# Side-chain replacements in a nanobody directed at UPF0235 protein UV02_C0005G0003

The target was UPF0235 protein UV02_C0005G0003 from Candidatus Kuenenbacteria.

Target sequence: MIIKAKVTPKAKVNKVTQLDDTHFEIHTMAAPDKGKANDAMIKLLAKHLGLSPSSFNIIKGATSRHKLVRIK

Starting nanobody, numbered sequentially along the chain: QVQLQESGGGLVQAGGSLRLSCTTSGLISSLVALSWFRQAPGEEREFVGAIYVRISREDYADSVKGRFTISRDNAKNTFYLQMNSLKTEDTAVYYCAARDRPGSTDFYALDYWGQGTQVTVSS

Folding the sequences together gives this model.
Amino acid sequence: MIIKAKVTPKAKVNKVTQLDDTHFEIHTMAAPDKGKANDAMIKLLAKHLGLSPSSFNIIKGATSRHKLVRIK
Amino acid sequence: QVQLQESGGGLVQAGGSLRLSCTTSGLISSLVALSWFRQAPGEEREFVGAIYVRISREDYADSVKGRFTISRDNAKNTFYLQMNSLKTEDTAVYYCAARDRPGSTDFYALDYWGQGTQVTVSS
């Protein structure tokens, strides 16, 4: 299963907004560099969906705010 | 607080089918996941399957794959366990459990539990 995630780093709060079954917006307080925002995004998505963080792999857009994420 | 109530248990012959229901006191759309567990006398509770409310995903134990299916009806605030091709080994008390936290299927990590419904499969 593949989802689209838009990540906003350095936000005031950590928040997941699910727009539909496959589209998510993530606000994270984490910085954008060194994969910190990506790790925070995965943790927030995992909590929101009830899945382990290990279920998620970024397949496109690792350095972009717009990411494709595989859920295994 | 969410309250869960199982129903639909009973006696069925091996090879038969049975559908269990798990009715929630609140909207099922507010849950993260619903799981089914079972416990036979003298055994630990075992995982049967889970449905994830916010994405299209279901997980099943290997012992029930292809025979059991979890579904839901949002309008009735109800989850179902359809059990087909039942075996005597499926005899147990069946529990539904719900969670609002990621990453755990452990018995003690689930937030809400039903009272259980007995399923007995005769040969």

All structures and outcomes were computed, and none was confirmed by experiment.

## Tyrosine in place of Ile55, asparagine in place of Arg99, tyrosine in place of Arg101

These nanobody replacements sharply decreased predicted affinity, and no reliable binding arrangement emerged. In the parent sequence, Ile55 in CDR2 had rested against target Met1 and Leu49, while Arg99 in CDR3 had hydrogen-bonded to the target's Gly50 backbone. Arg101 had lacked a stable contact. Disturbing either interacting residue could have contributed.

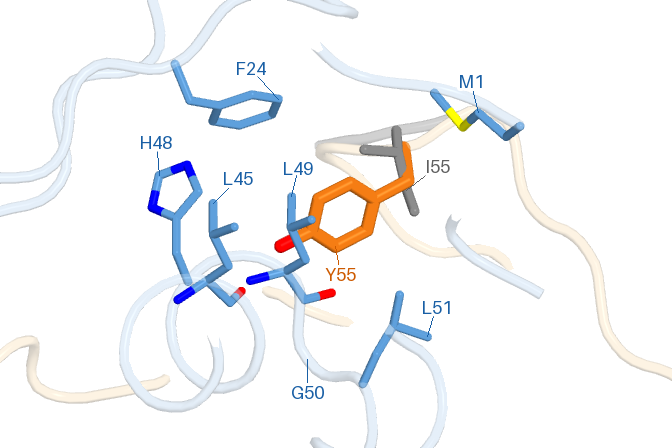
Tyrosine in place of Ile55, overlaid on the earlier pose near target Met1 and Leu49, with the old side chain gray, the new one orange and target residues blue. These views use one predicted model apiece and draw its polar contacts as dashes; the description keeps to bonds found in a majority of the models.

## Phenylalanine in place of Ile55, alanine in place of Gly103

A large predicted loss followed, again without a dependable pose. Nanobody Gly103 had made no consistent contact. The aromatic ring may have fitted poorly against target Met1 and Leu49, or alanine may have restricted CDR3.

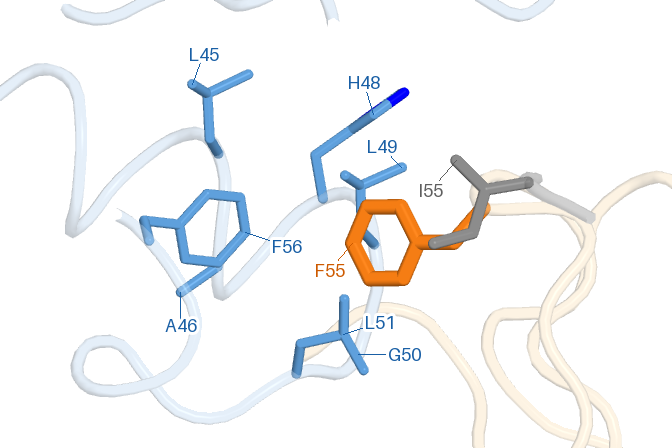
Phenylalanine in place of Ile55, overlaid on the earlier pose near target Leu49 and Leu51.

## Tyrosine in place of Val32, glutamine in place of Pro102

Predicted affinity fell steeply, and the nanobody could not be placed with confidence. Its Val32, in CDR1, had lain against target Leu49, and its Pro102 against target Lys47. Both replacements enlarged compact side chains, possibly crowding this helix end.

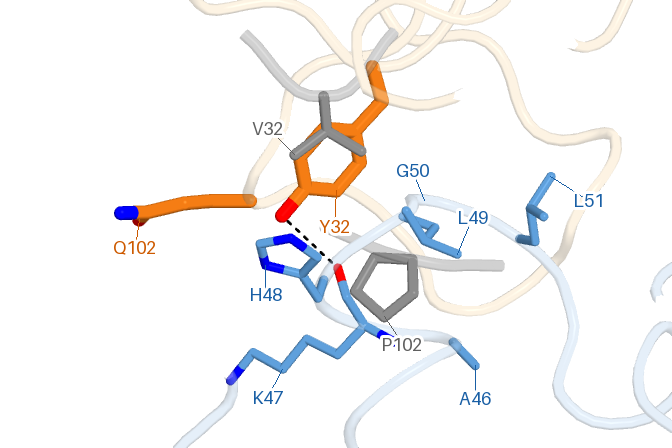
Tyrosine in place of Val32 and glutamine in place of Pro102, near target Lys47 and Leu49.

## Methionine in place of Arg54, tyrosine in place of Arg101

This step brought a large predicted loss and an uncertain pose. Nanobody Arg54 had hydrogen-bonded through its backbone to target Gln18, and had engaged target His48 through packing and hydrogen bonds to both backbone and side chain. Methionine lacks arginine's side-chain donors, a plausible cause.

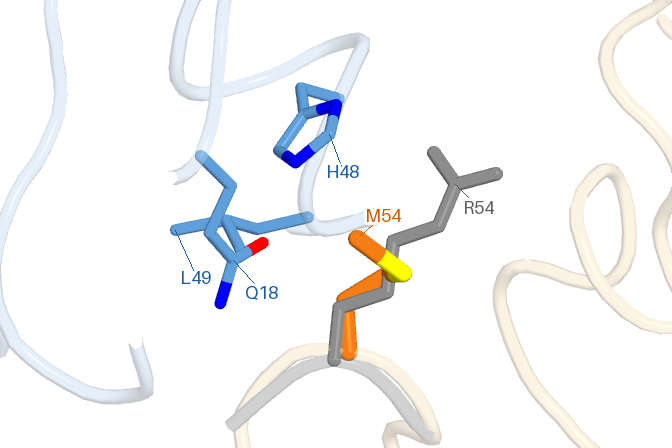
Methionine in place of Arg54, overlaid on the earlier pose near target Gln18 and His48.

## Lysine in place of Ile55, methionine in place of Gly103

Predicted affinity decreased greatly, with no trustworthy complex. Lysine would have brought charge to the nonpolar target residues Met1 and Leu49, although losing glycine's flexibility in CDR3 could also have mattered. The starting nanobody remained the parent sequence.

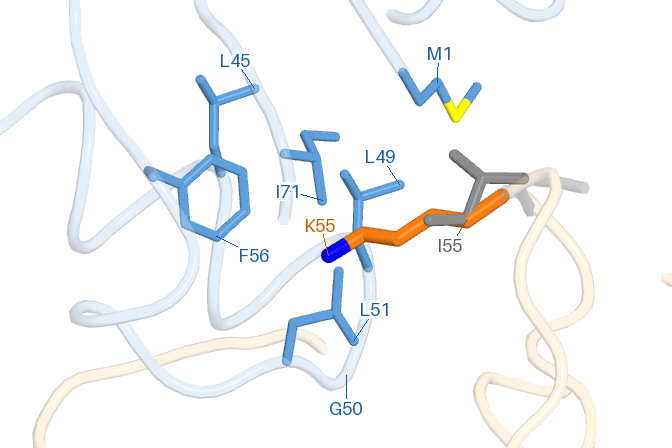
Lysine in place of Ile55, overlaid on the earlier pose near target Met1 and Leu49.

## Leucine in place of Arg101, asparagine in place of Pro102

Predicted affinity increased, and this variant became the parent sequence. Leu101 grazed target Lys47 and His48, whereas arginine had found no stable partner. Asn102 gave up proline's packing on Lys47, and nanobody Val32 gained contact with target Gly50. Removing a positive charge near Lys47 may have helped.

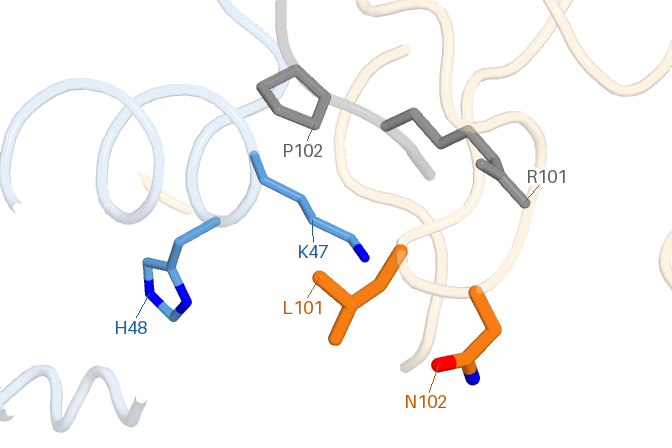
Leucine in place of Arg101 and asparagine in place of Pro102 near target Lys47 and His48, with the old binder overlaid on the new pose.

## Valine in place of Ala33, threonine in place of Glu58, methionine in place of Leu110

The result was a predicted gain, and all three replacements entered the parent sequence. Val33 in CDR1 sat against target Gly50, which alanine had only brushed, suggesting that it filled space beside the glycine. Nanobody positions 58 and 110 made no lasting contact before or after, though indirect contributions remained possible.

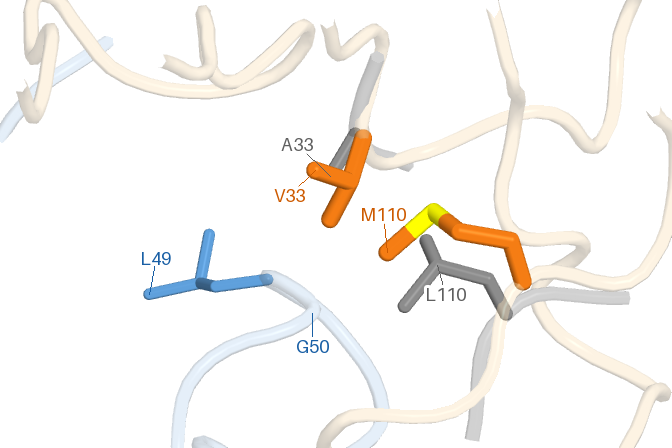
Valine in place of Ala33 and methionine in place of Leu110, with target Leu49 and Gly50.

## Alanine in place of Val33, leucine in place of Ile55, tryptophan in place of Phe107

Predicted affinity dropped sharply. Ala33 largely withdrew from target Gly50, while Leu55 kept isoleucine's partners. Phe107 in CDR3 had covered target Ser52 and Pro53; tryptophan covered Leu51 and Ser52 instead. Nanobody Arg57 lost its packing on Leu51. A new hydrogen bond from nanobody Ser56 to target Asp21, and closer packing of nanobody Arg99 on Gly50, apparently did not compensate.

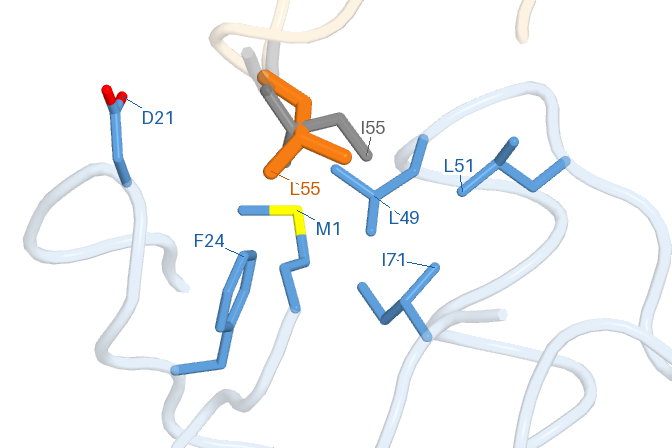
Leucine in place of Ile55, near target Met1 and Leu49.

## Glutamine in place of Arg54, methionine in place of Leu101

The pair produced a predicted loss. Gln54 kept the backbone bond to target Gln18 and lay against His48 and Leu49, but no longer hydrogen-bonded to His48. In the parent sequence, Leu101 had settled against target Lys47 and His48; methionine retained only Lys47. Nanobody Arg57 also left target Leu51. The weaker hold on His48 was a likely contributor.

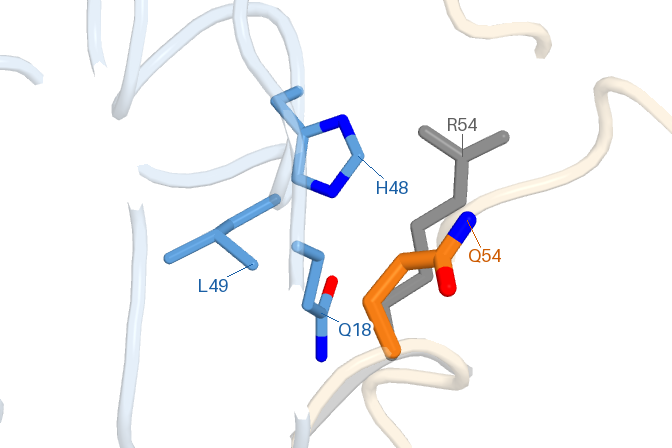
Glutamine in place of Arg54, near target Gln18, His48 and Leu49.

## Phenylalanine in place of Ser56, aspartate in place of Arg57

Predicted affinity decreased markedly. Phe56, like serine, only skimmed target Met1 and Asp21. Asp57 formed a salt bridge with target Lys72 but gave up arginine's packing on Leu51 and hydrogen bond to the Lys72 backbone. Charge pairing seemed a poor substitute for those contacts.

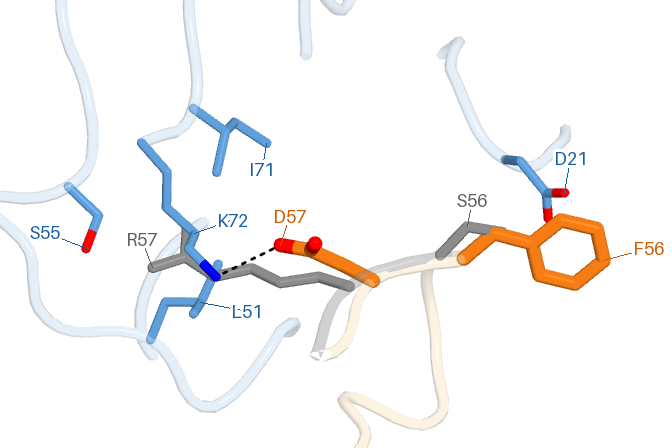
Phenylalanine in place of Ser56 and aspartate in place of Arg57, near target Asp21, Leu51 and Lys72.

## Asparagine in place of Arg54, tyrosine in place of Ile55

A large predicted loss resulted. Asn54 preserved most of arginine's interactions but lost the hydrogen bond to the target's His48 side chain. Tyr55 reached beyond target Met1 and Leu49 to Leu51 and Ile71. The broader contact may have come with strain, or failed to offset the missing bond.

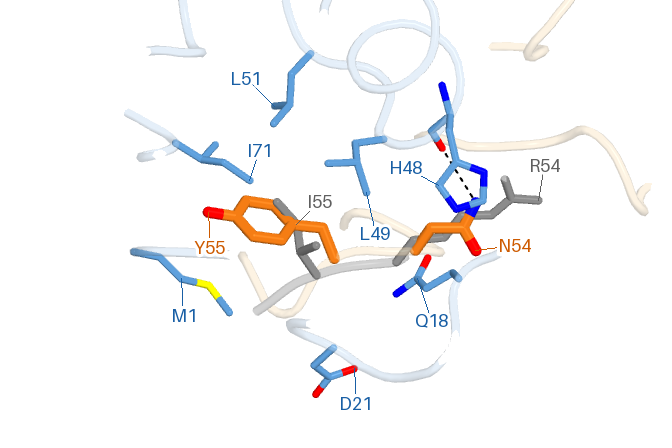
Asparagine in place of Arg54 and tyrosine in place of Ile55, near target His48, Leu49 and Ile71.

## Leucine in place of Arg54, leucine in place of Phe107, asparagine in place of Tyr108

Predicted affinity decreased. Leu54 retained the backbone bond to target Gln18 and packing on His48, but could not hydrogen-bond through its side chain. Leu107 kept target Pro53 and lost Ser52, while position 108 remained unengaged. Nanobody Val32 and Leu101 lost target Gly50 and Lys47, respectively, suggesting a wider loosening.

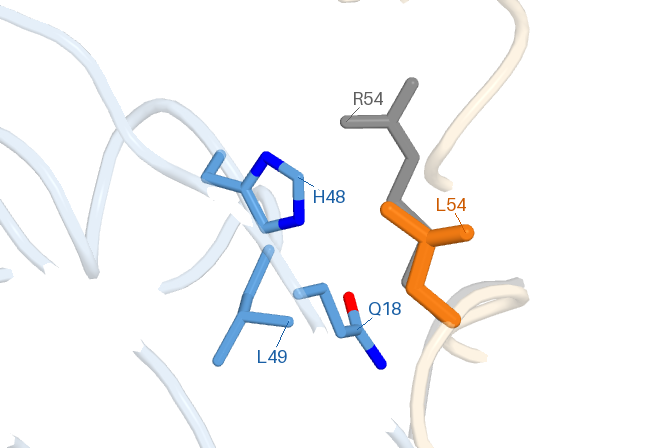
Leucine in place of Arg54, near target Gln18 and His48.

## Valine in place of Leu34, leucine in place of Met110

This step gave a predicted loss that the contacts did not explain. Neither nanobody position engaged the target consistently, and nanobody Arg99 even regained its hydrogen bond to the target's Gly50 backbone. Altered loop support was one possibility.

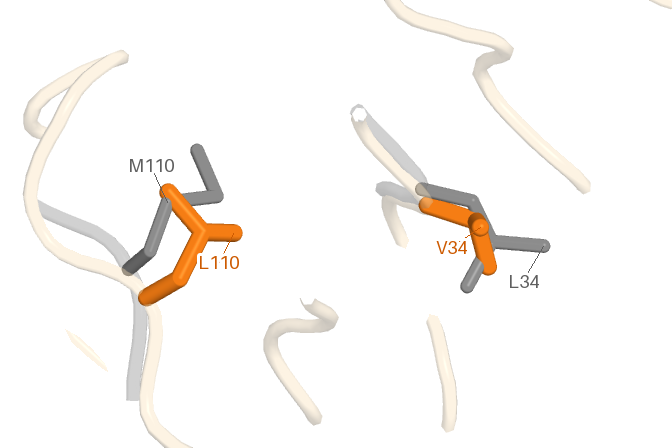
Valine in place of Leu34 and leucine in place of Met110, with no target residue close enough to draw.

## Tryptophan in place of Ile55, threonine in place of Leu101

The predicted loss was large. Trp55 added target Leu51 and Ile71 to isoleucine's partners, as tyrosine had, but may have been too bulky. Thr101 exchanged nonpolar contact with target Lys47 and His48 for a hydrogen bond to the Lys47 backbone.

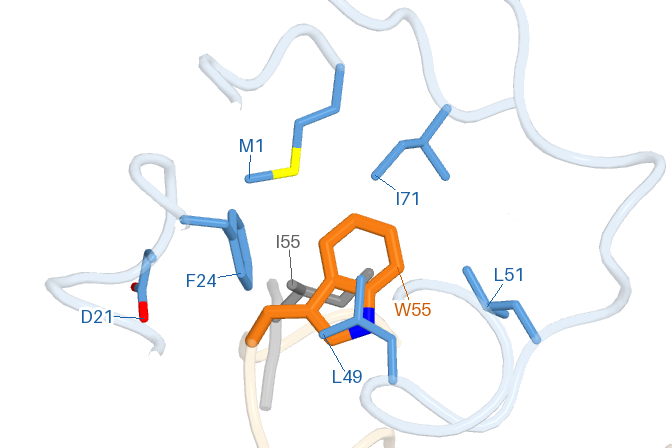
Tryptophan in place of Ile55, near target Met1, Leu49, Leu51 and Ile71.

## Serine in place of Arg57, histidine in place of Tyr108

Predicted affinity declined. Ser57 made only glancing contact with target Met1 and was probably too short to reach Leu51 or the Lys72 backbone. Nanobody position 108 had no stable partner with either side chain.

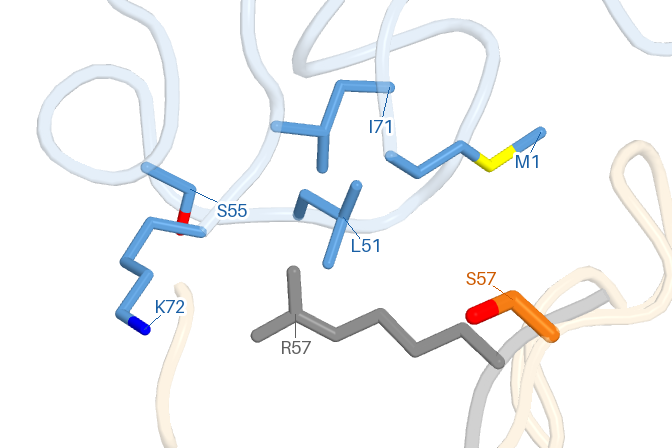
Serine in place of Arg57, near target Met1, Leu51 and Lys72.

## Threonine in place of Val53, valine in place of Leu101

Predicted affinity increased, and both replacements joined the parent sequence. Position 53 in CDR2 made no persistent contact either way, while Val101 kept target Lys47 and relinquished His48. The contacts offered no clear explanation, though either residue might have favored a better loop conformation.

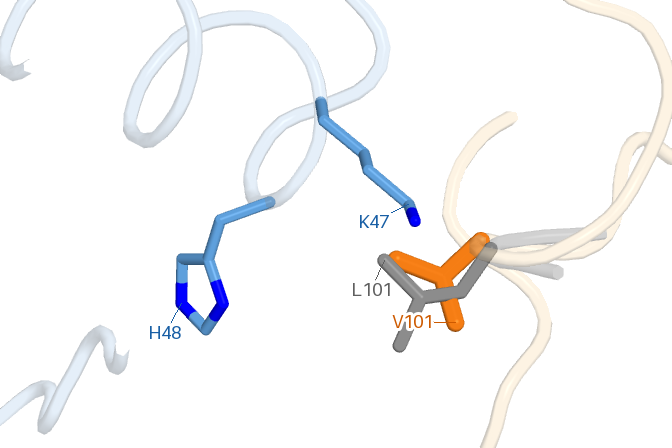
Valine in place of Leu101, near target Lys47 and His48.

## Threonine in place of Ile55, lysine in place of Arg99

A large predicted loss ensued. Thr55 still met target Met1 and Leu49, but with less nonpolar surface, which may have weakened the packing. Lys99 lost arginine's faint contact with target Gly50, and nanobody Arg57 separated from target Leu51.

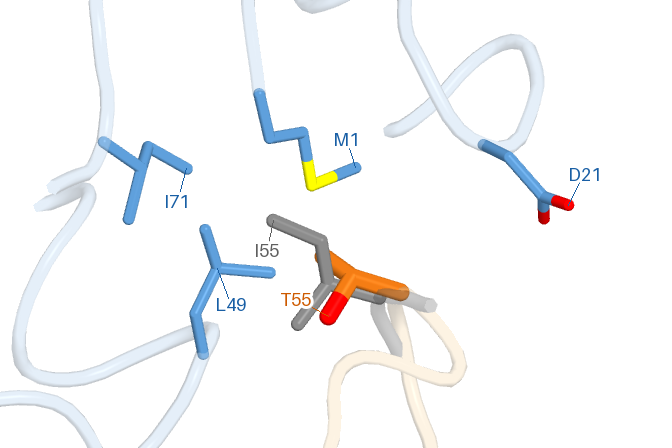
Threonine in place of Ile55, near target Met1 and Leu49.

## Tyrosine in place of Arg57, threonine in place of Val101

Predicted affinity decreased. Tyr57 lay against target Leu51 and Lys72 but lacked the hydrogen bond to the Lys72 backbone. Thr101 replaced valine's packing on target Lys47 with a bond to its backbone. Either exchange could have been responsible.

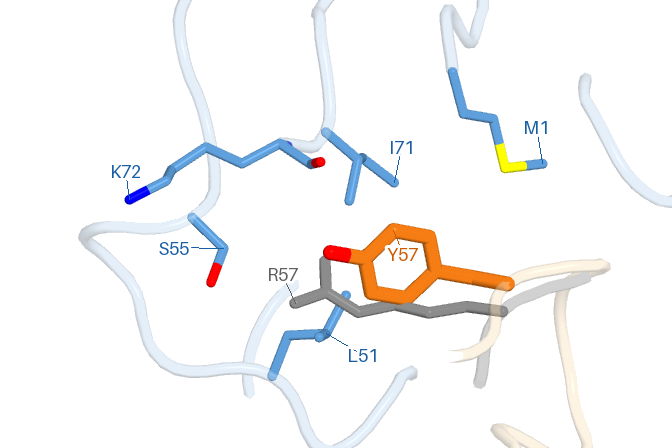
Tyrosine in place of Arg57, near target Leu51 and Lys72.

## Tryptophan in place of Val32, tyrosine in place of Arg99, glutamine in place of Asn102

This combination caused a large predicted loss and left the pose unresolved. Nanobody Val32 had fitted against target Gly50, while Arg99 and Asn102 had lightly touched target Gly50 and Lys47, respectively. The aromatic rings may have overcrowded the region around Gly50.

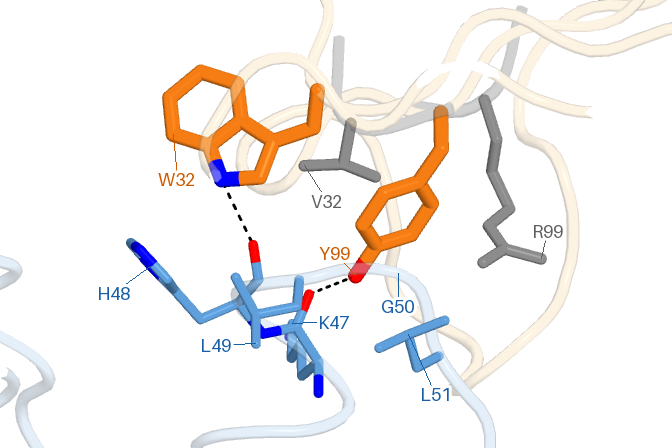
Tryptophan in place of Val32 and tyrosine in place of Arg99, near target Leu49, Gly50 and Leu51.

## The resulting design and the target's preferences

The best design carried Val33, Thr53, Thr58, Val101, Asn102 and Met110. Its predicted gain over the start was large, and its interface was modelled with moderate confidence.

Final sequence: QVQLQESGGGLVQAGGSLRLSCTTSGLISSLVVLSWFRQAPGEEREFVGAIYTRISRTDYADSVKGRFTISRDNAKNTFYLQMNSLKTEDTAVYYCAARDVNGSTDFYAMDYWGQGTQVTVSS

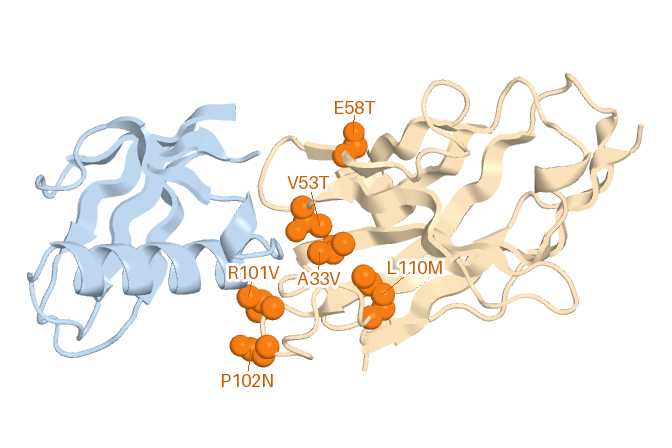
The final complex, with the target pale blue, the binder pale orange and side chains that differ from the start as orange spheres.

Because replacements were always combined, individual preferences remained inferences. In CDR2, the predictions favored Arg54 for hydrogen bonding to target His48 and Gln18, Ile55 for nonpolar packing on target Met1 and Leu49, and Arg57 for reaching target Leu51 and the Lys72 backbone. Every step that altered one of these gave a predicted loss.

Elsewhere, they favored compact valines at nanobody positions 32 and 33 against target Gly50, and valine at 101 against target Lys47. Aromatic Tyr52 and Phe107 of the nanobody covered target Leu51, with Phe107 extending to Ser52. The predictions argued against bulky rings at nanobody positions 32 and 55, polar or charged side chains at 55, threonine at 101, and giving up the arginines' hydrogen bonds for extra packing or a salt bridge.